Engineer: The target is the 4-vinyl reductase 4VR domain-containing protein from unclassified Candidatus Bathyarchaeota.
Target sequence: MPKHSFSFQFVTFNDMVSALELIFSPSAASVILFTAAVRCGAQSYNRMKKEFGTKEEALRRLSELKRKENWGKLTFRDVDFVKGSGKVIVADAFETIACKAEGGREAGQPCCNFLRGFLTGFLSELFEKSMTVNEEKCAGNGDEHCVFTFR
Starting binder, a minibinder: GPTLEEVEAIKKKVNEGLDSDLFSFQAYVLRLMFATLEAELAAVNNAPDAGSEAAEREIRRIENGYRGVVILAQRFLRRAAKYLKEEAKQ

The two are predicted to dock like this:
């Protein structure tokens, strides 16, 4: 990956989040962000699906790709491949920088709504069901890592 | 404020898509921002108080939002073009 593409992608991500918060109400901004993220995750799965033969391989490939792209280090835990449930630990999640840039975010509130949406879209396609993804811990809120559960 | 032609040209470029996860996300965000503002404008123009002072203030807010989204989309396109140009050099 060119060094220039990494810097460009994160700068433009921050511009989008800031613009959403300036132009729209908090609820509309949240809906737009999450909806776009879910579509992004679903499209990411569709671009990758020819590169793996099992769901286990799909999660490994996703972790490798997002680490290479500097989105963060994704570690999947407690995955039930039949039910489509589990946990994702994300170290060095890029989105936590945007959370801190907002200033004054309420304590105890997770902030990685792009990553939550992305995982929702990707995992829904992979497991062929509507997934619910929750962020249980967030590095932008003082935790060591971001932790998501999916089911 | 931005013209209808400028808005349509940018929406077309955004809709032609980009081939990466974060570019796709940004294109979807811009598309939804435009769609939301279009829906808000339609709602104001079809409301019982259309033509009122309150309705005119809301239209002005929506127009300002359009201007902001156009600037954001133009910045996105300039950065995308720069990225593609740098890719071609490798």
């Amino acid at each position: 990956m060119p060094k220039h593409s990494f810097s460009f992608q994160f700068v433009t991500f921050n511009d989008m989040v800031s613009a959403l918060e300036l132009i729209f109400s908090p609820s509309a901004a949240s809906v737009i962000l999450f909806t776009a993220a879910v579509r992004c995750g679903a499209q990411s799965y569709n671009r990758m699906k020819k590169e793996f033969g099992t769901k286990e391989e799909a999660l490994r490939r996703l972790s490798e790709l997002k680490r290479k792209e500097n989105w963060g280090k994704l570690t999947f835990r407690d995955v039930d491949f039949v039910k489509g449930s589990g946990k994702v630990i994300v170290a060095d999640a890029f989105e936590t920088i945007a959370c801190k840039a907002e200033g004054g975010r309420e304590a105890g509130q997770p902030c990685c709504n792009f990553l939550r949406g992305f995982l929702t879209g990707f995992l829904s396609e992979l497991f062929e069901k509507s997934m619910t993804v929750n962020e249980e811990k967030c590095a932008g809120n003082g935790d060591e890592h971001c932790v998501f559960t999916f089911r | 404020g931005p013209t209808l032609e400028e808005v349509e040209a940018i929406k077309k470029k955004v809709n032609e898509g980009l081939d990466s996860d974060l570019f796709s996300f940004q294109a979807y965000v811009l598309r939804l921002m435009f769609a939301t503002l279009e829906a808000e404008l339609a709602a104001v123009n079809n409301a019982p108080d259309a033509g009122s002072e309150a309705a005119e203030r809301e239209i002005r807010r929506i127009e300002n939002g359009y201007r902001g989204v156009v600037i954001l989309a133009q910045r996105f396109l300039r950065r995308a073009a720069k990225y593609l140009k740098e890719e071609a050099k490798q």

Analyst: Every structure and binding effect discussed here is computed from structure-based predictions; none has been measured.

Engineer: First trial, on the starting design: M33->Q together with R75->E. Does the double variant bind the target more tightly than the starting design does?

Analyst: No, it is predicted to bind far less tightly, so the starting design stays the best so far. M33, on the binder's helix 2, packs against A19, L20 and F24 of the target. R75, on helix 3, forms a salt bridge with the target's D15. With both swaps in, the model can't place the binder reliably. A likely reason is that glutamine puts a polar group among greasy residues while glutamate sets a negative charge facing D15, but this trial can't separate the two.

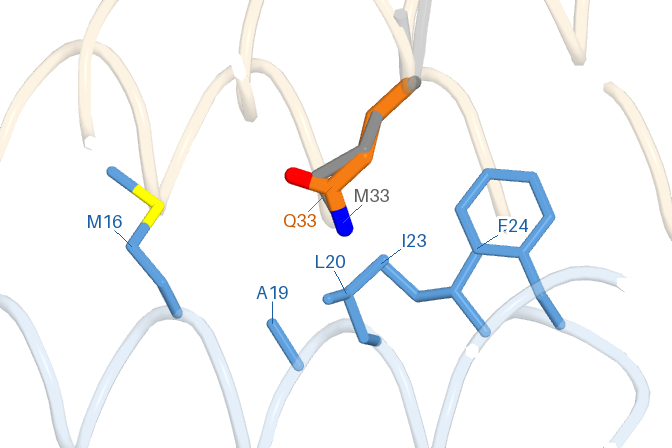
Close-up of M33->Q laid onto the earlier design's pose, with the old side chain in gray, the new one in orange and target residues M16, A19, L20, I23 and F24 in blue. In every panel, a dashed line is a polar contact in that particular model; only those that persist from model to model count as bonds in the text.

Engineer: I'm tempted to drop F23->L plus F25->K from the panel. Would that mean missing a better binder?

Analyst: No, drop it; predicted binding declines sharply, and the starting design stays in front. F23 sits in the loop before helix 2 and packs on the target's F8 and Q9. F25, at the start of helix 2, is buried against F13, L33, A36, A37, C40 and F114 of the target. The variant has no dependable pose. Lysine's charge probably suits that greasy pocket badly, though the change at F23 may contribute too.

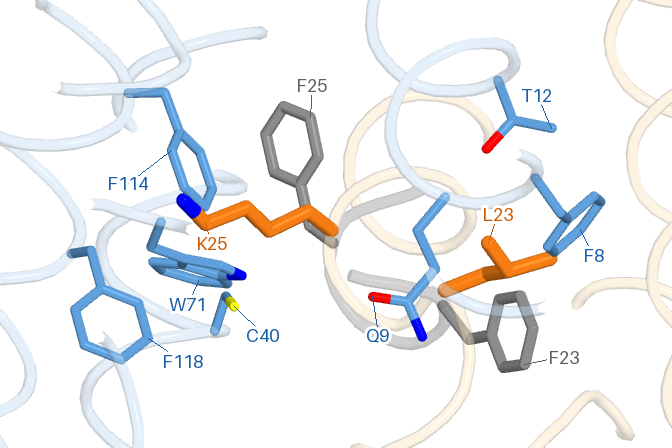
Close-up of F23->L and F25->K laid onto the earlier design's pose, with target residues F8, Q9, T12, C40, W71, F114 and F118.

Engineer: Thinking about L30->D for the binder. Worth it?

Analyst: Probably not; binding is predicted to fall a long way, and the best design so far is unchanged. L30 is on helix 2, where it packs against the target's M16. Once it becomes aspartate, the predicted complex is no longer trustworthy. The likely problem is a negative charge placed against a hydrophobic methionine, which offers it nothing to pair with.

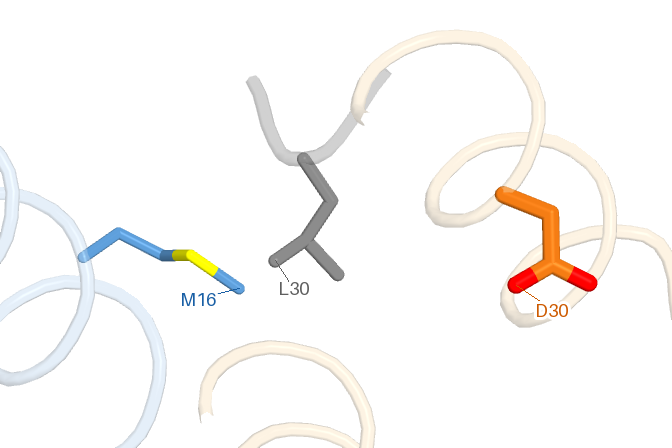
Close-up of L30->D laid onto the earlier design's pose, with target residue M16.

Engineer: Could you describe how the E40->A variant fares against the target compared with the best design so far?

Analyst: It fares worse in the predictions, though not as badly as the earlier variants, and it isn't carried forward. E40, further along helix 2, only grazes the target's F24, and A40 has no lasting contact at all. The losses appear elsewhere: the binder's D21 no longer packs on F118, L22 no longer packs on F114, and R75 loses its salt bridge with D15. The contacts don't show why a swap at position 40 reaches that far.

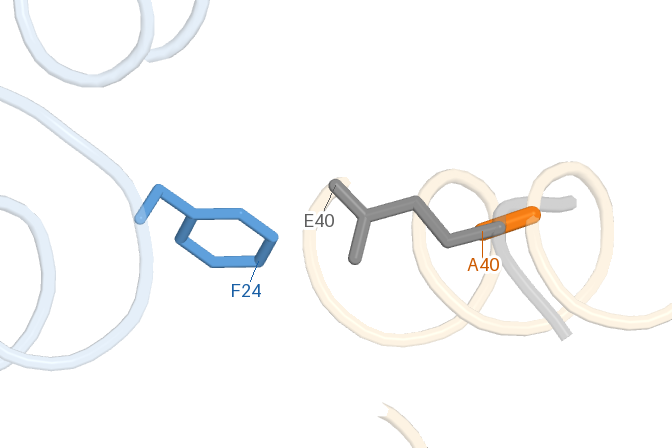
Close-up of E40->A, with target residue F24.

Engineer: Real talk, is M33->L bad news for binding? It's one greasy side chain for another.

Analyst: Yes, predicted binding suffers badly, and M33 stays. In the best design so far, M33 packs on the target's A19, L20 and F24. The leucine version gives no pose worth trusting, so its new contacts can't be read. Since leucine is hydrophobic too, greasiness alone doesn't seem to be enough here. Methionine's longer, unbranched side chain may fit better.

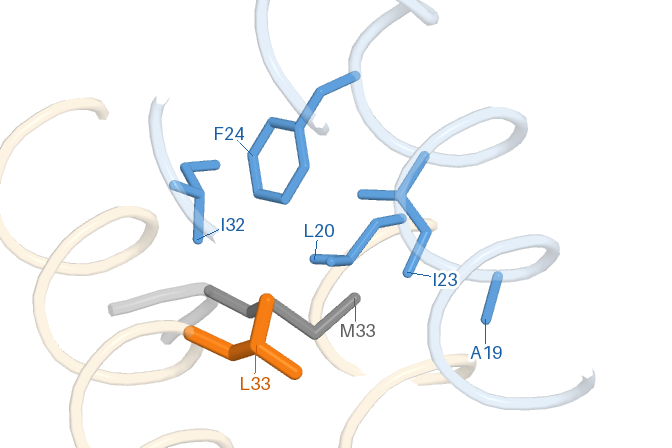
Close-up of M33->L, with target residues A19, L20, I23, F24 and I32.

Engineer: Same position, now M33->N. Does that variant bind the target more tightly than the best design so far?

Analyst: No, far less tightly, according to the predictions, so M33 stays again. Asparagine is shorter than methionine and polar, and it would have to sit where M33 meets A19, L20 and F24 of the target. The model doesn't settle on a believable complex. The probable cause is a polar amide replacing hydrophobic packing.

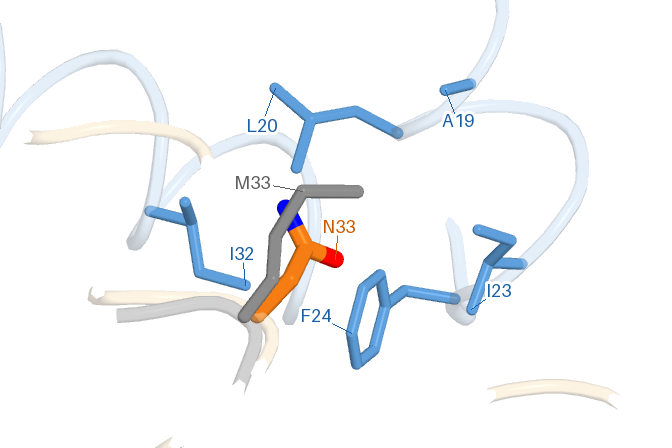
Close-up of M33->N laid onto the earlier design's pose, with target residues A19, L20, I23, F24 and I32.

Engineer: I'm tempted to drop the pair F25->I and M33->L. Would that mean missing a better binder?

Analyst: No, leave it out; a large loss of binding is predicted, and neither swap is kept. F25 fills the pocket lined by the target's F13, L33, A36, A37, C40 and F114, while M33 covers A19, L20 and F24. With both changed, the binding mode can't be modelled with confidence. M33->L alone already does great harm, so this trial says little about F25->I. Isoleucine does lack the aromatic ring, which may matter.

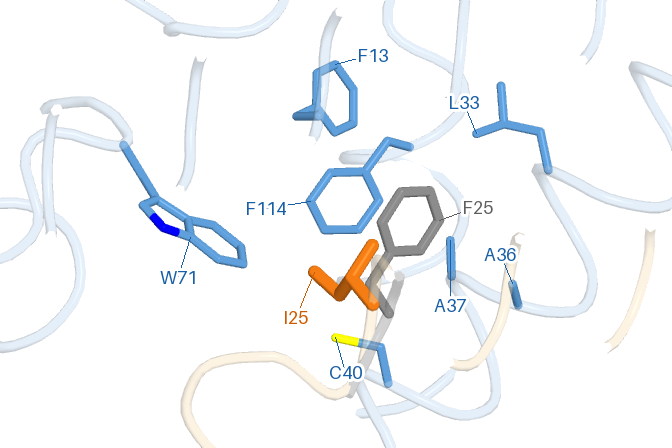
Close-up of F25->I laid onto the earlier design's pose, with target residues F13, L33, A36, A37, C40, W71 and F114.

Engineer: Thinking about M33->D for the binder. Worth it?

Analyst: Probably not; binding is predicted to drop steeply, and the best design so far keeps M33. Here a negative charge takes the place of a side chain that packs on the target's A19, L20 and F24. No credible pose comes out. The inference is simple: those neighbours are hydrophobic and can't compensate for the charge.

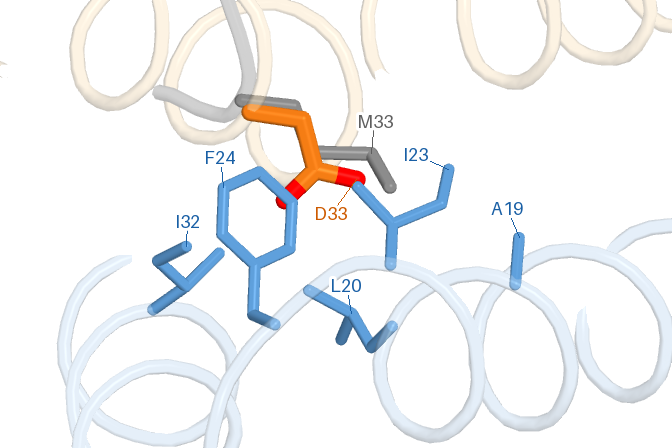
Close-up of M33->D laid onto the earlier design's pose, with target residues A19, L20, I23, F24 and I32.

Engineer: How does F25->L, on its own, fare against the target compared with the best design so far?

Analyst: Much worse, the predictions say, so F25 stays. This time there are contacts to compare. L25 still packs on the target's F13 and F114, but it loses L33, A36, A37 and C40. Next door, the binder's L22 lets go of F10, W71 and F114. Leucine is greasy but smaller and has no ring, so it probably fills the pocket less completely than phenylalanine.

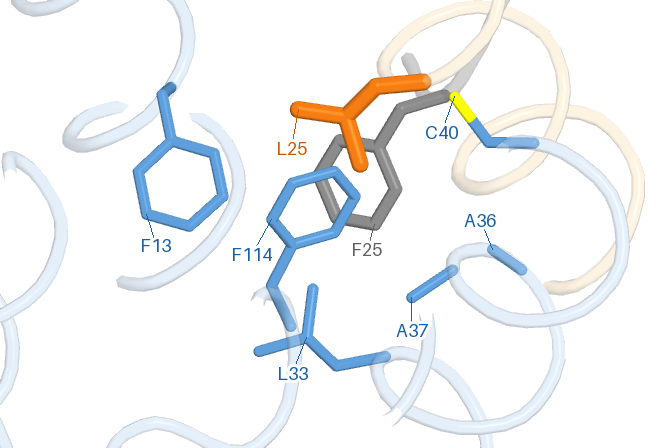
Close-up of F25->L, with target residues F13, L33, A36, A37, C40 and F114.

Engineer: Next is a pair, E8->K with S24->P. Real talk, is it bad news for binding?

Analyst: No, good news: predicted binding rises, and both swaps are carried forward. The contacts don't explain why. Position 8, on helix 1, has no steady contact with the target before or after. At the start of helix 2, S24 brushes the target's R47, while P24 brushes C40 and Q43. The binder's D21 even loses a hydrogen bond to S44 and a salt bridge with K66, though it also moves away from the like-charged E69. The swaps came together, so neither can take the credit.

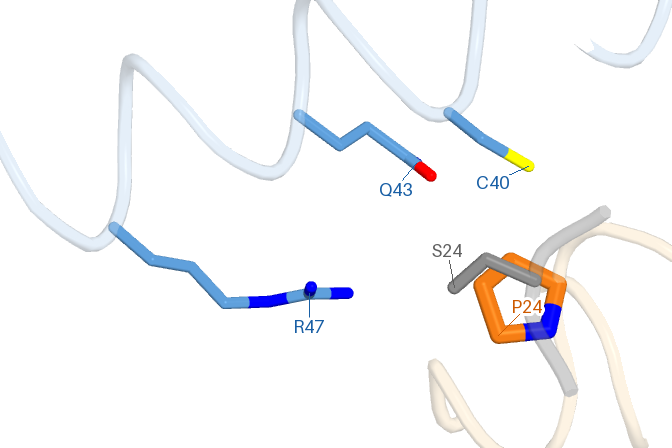
Close-up of S24->P, with target residues C40, Q43 and R47.

Engineer: With K8 and P24 in place, does the Y28->N variant bind the target more tightly than the best design so far?

Analyst: Yes, more tightly, by prediction, and N28 is carried forward. Y28 is on helix 2, packing on the target's A36 and R39. N28 keeps both of those contacts and adds a hydrogen bond to Q43. Elsewhere, the binder's R79 stops packing on F8, but the design still comes out ahead. A small polar side chain probably suits this spot because it can pair with polar Q43.

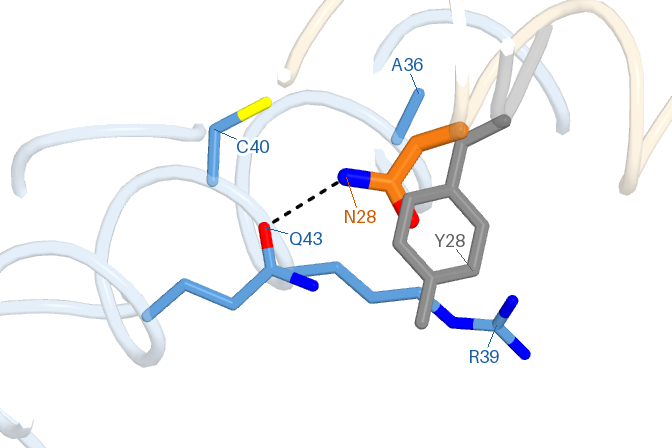
Close-up of Y28->N, with target residues A36, R39, C40 and Q43.

Engineer: I'm tempted to drop P24->L from the panel. Would that mean missing a better binder?

Analyst: No, drop it; binding is predicted to decline, and P24 stays. L24 brushes the target's Q43 and R47, where P24 brushes C40 and Q43. The binder's D21 regains its hydrogen bond to S44 and its salt bridge with K66, but also the nearby like charge of E69. Meanwhile F25 stops packing on M16. That last loss may count, since F25 is central to the interface, but the contacts give no clear verdict.

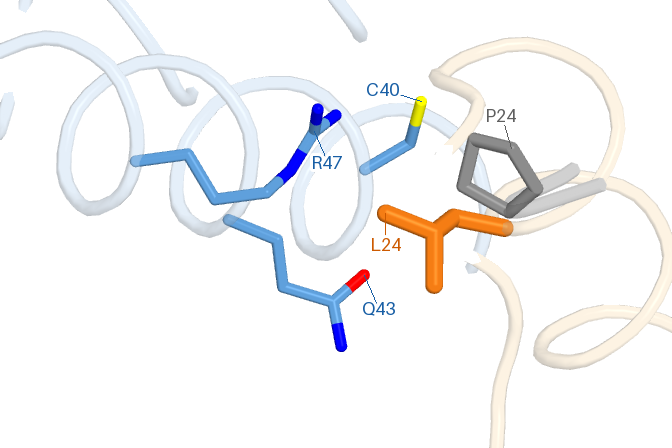
Close-up of P24->L, with target residues C40, Q43 and R47.

Engineer: Thinking about L32->H for the binder. Worth it?

Analyst: Probably not; a large fall in binding is predicted, and L32 stays. It lies on helix 2 and packs on the target's T35, A36 and R39. With histidine there, the model finds no pose it can stand behind. Histidine is more polar than leucine and can carry a positive charge, which would probably be unwelcome beside R39.

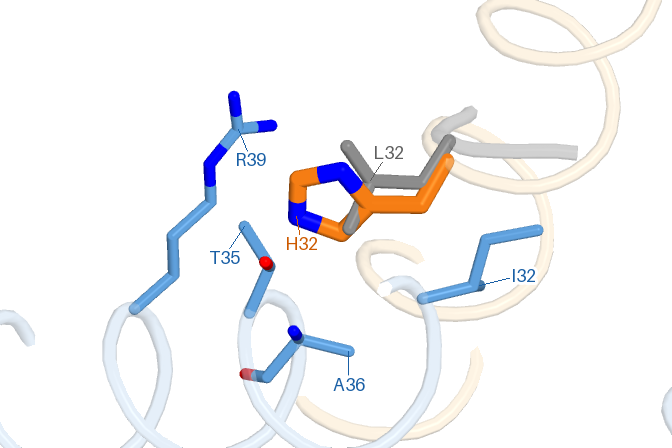
Close-up of L32->H laid onto the earlier design's pose, with target residues I32, T35, A36 and R39.

Engineer: Back to the pocket. How does F25->Y fare against the target compared with the best design so far?

Analyst: Far worse, as predicted, so F25 holds its place. In the best design so far, it packs on the target's F13, M16, L33, A36 and F114. Tyrosine keeps the ring and adds a hydroxyl, yet the complex can't be modelled reliably. The extra polar group is probably hard to accommodate among such hydrophobic neighbours.

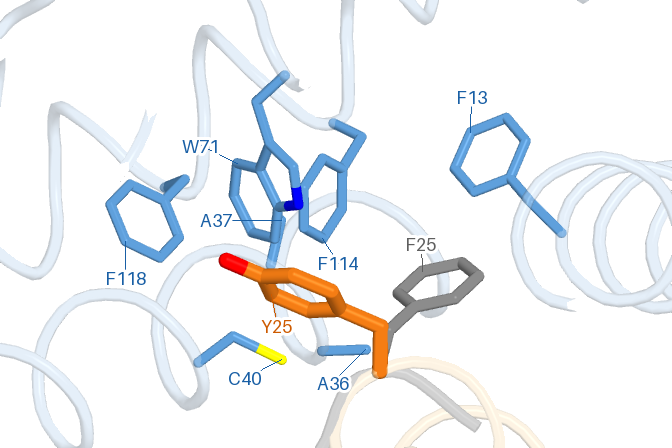
Close-up of F25->Y laid onto the earlier design's pose, with target residues F13, A36, A37, C40, W71, F114 and F118.

Engineer: Real talk, is L30->F combined with R75->P bad news for binding?

Analyst: Yes, predicted binding suffers heavily, and neither swap is kept. F30 still packs on the target's M16, just as L30 does. On helix 3, R75 sits close to D15, while P75 has no steady contact. Around them, the binder's L32 loses R39, L72 loses M16, and R31 ends up near the like-charged R39. Losing the positive charge that faces D15 may hurt, but the trial doesn't isolate it from the bulkier residue at 30.

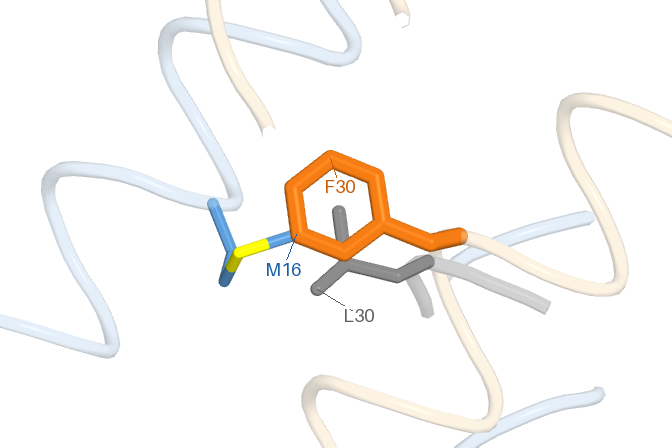
Close-up of L30->F, with target residue M16.

Engineer: Does the F76->R variant bind the target more tightly than the best design so far?

Analyst: No, far less tightly, the model predicts, and F76 stays. This helix 3 residue packs on the target's F8, T12 and M16. Arginine there leaves the predicted complex unresolved. The likely reason is that a charged side chain replaces an aromatic one in a mostly greasy patch.

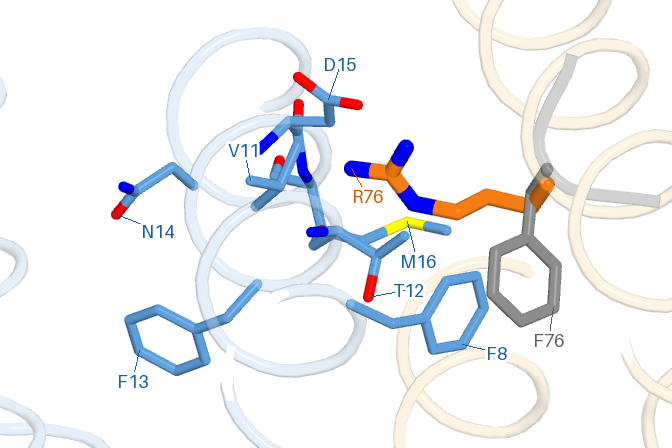
Close-up of F76->R laid onto the earlier design's pose, with target residues F8, V11, T12, F13, N14, D15 and M16.

Engineer: I'm tempted to drop K13->Y, since it's on helix 1. Would that mean missing a better binder?

Analyst: Yes, keep it; it is predicted to bind better, and Y13 is carried forward. Neither K13 nor Y13 has a steady contact with the target, so the contacts offer no explanation. Any benefit would have to be indirect, and the prediction doesn't show how.

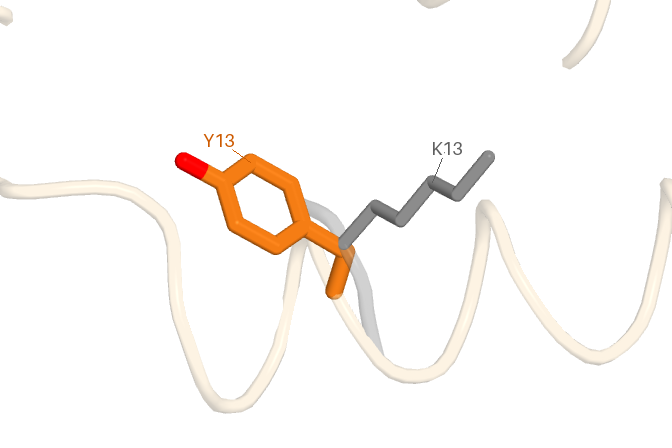
Close-up of K13->Y, with no target residue close enough to be drawn.

Engineer: Thinking about N28->L for the binder. Worth it?

Analyst: Probably not; binding is predicted to fall by a wide margin, and N28 stays. N28 packs on the target's A36 and R39 and hydrogen-bonds to Q43. Leucine can't make that side-chain hydrogen bond, and the model no longer yields a firm pose. Losing the polar partner for Q43 is the probable cause.

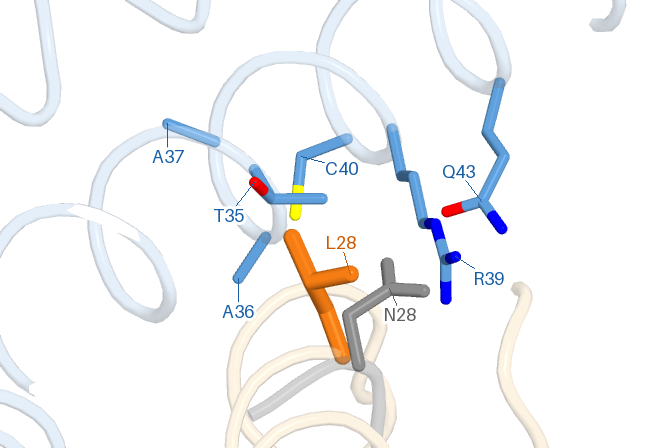
Close-up of N28->L laid onto the earlier design's pose, with target residues T35, A36, A37, R39, C40 and Q43.

Engineer: Which design comes out on top overall, and how does it compare with the start?

Analyst: The best is the one carrying E8->K, K13->Y, S24->P and Y28->N. It is predicted to bind far better than the starting design, with a confidently modelled interface.
Final binder: GPTLEEVKAIKKYVNEGLDSDLFPFQANVLRLMFATLEAELAAVNNAPDAGSEAAEREIRRIENGYRGVVILAQRFLRRAAKYLKEEAKQ

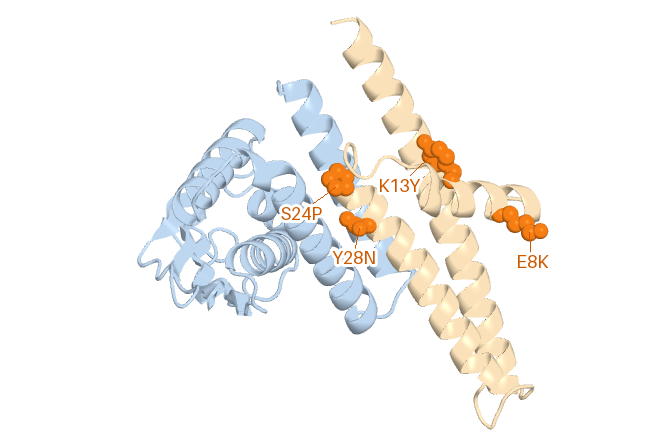
The whole final complex, with the target in pale blue, the binder in pale orange and the side chains that differ from the start as orange spheres.

Engineer: So what does this target want from a binder?

Analyst: The predictions favor a greasy face on helix 2, backed by helix 3. At 25, keep phenylalanine: leucine and tyrosine each fail alone, so the pocket around the target's F13, L33, A36 and F114 seems to want a ring without a polar group. At 33, keep methionine against A19, L20 and F24; leucine, asparagine and aspartate all fall far short.

Keep leucine at 30 and 32, and phenylalanine at 76. Charge at 30 or 76, or histidine at 32, is predicted to cost a lot. Phenylalanine at 30 remains unsettled, because it was tried only alongside R75->P.

Position 28 is the exception to the greasy rule: asparagine, which can reach Q43, is favored over both tyrosine and leucine. At 75, a positive charge facing D15 looks sensible, but both swaps there came with a second change, so that lesson is tentative.

Away from the core, E40 is better kept than cut to alanine, and proline at 24 is favored over leucine. Y13 helps without touching the target, and K8 was tested only with P24, so its own share is unknown. Above all, avoid putting charge into the hydrophobic patch, and don't assume that one greasy side chain can stand in for another.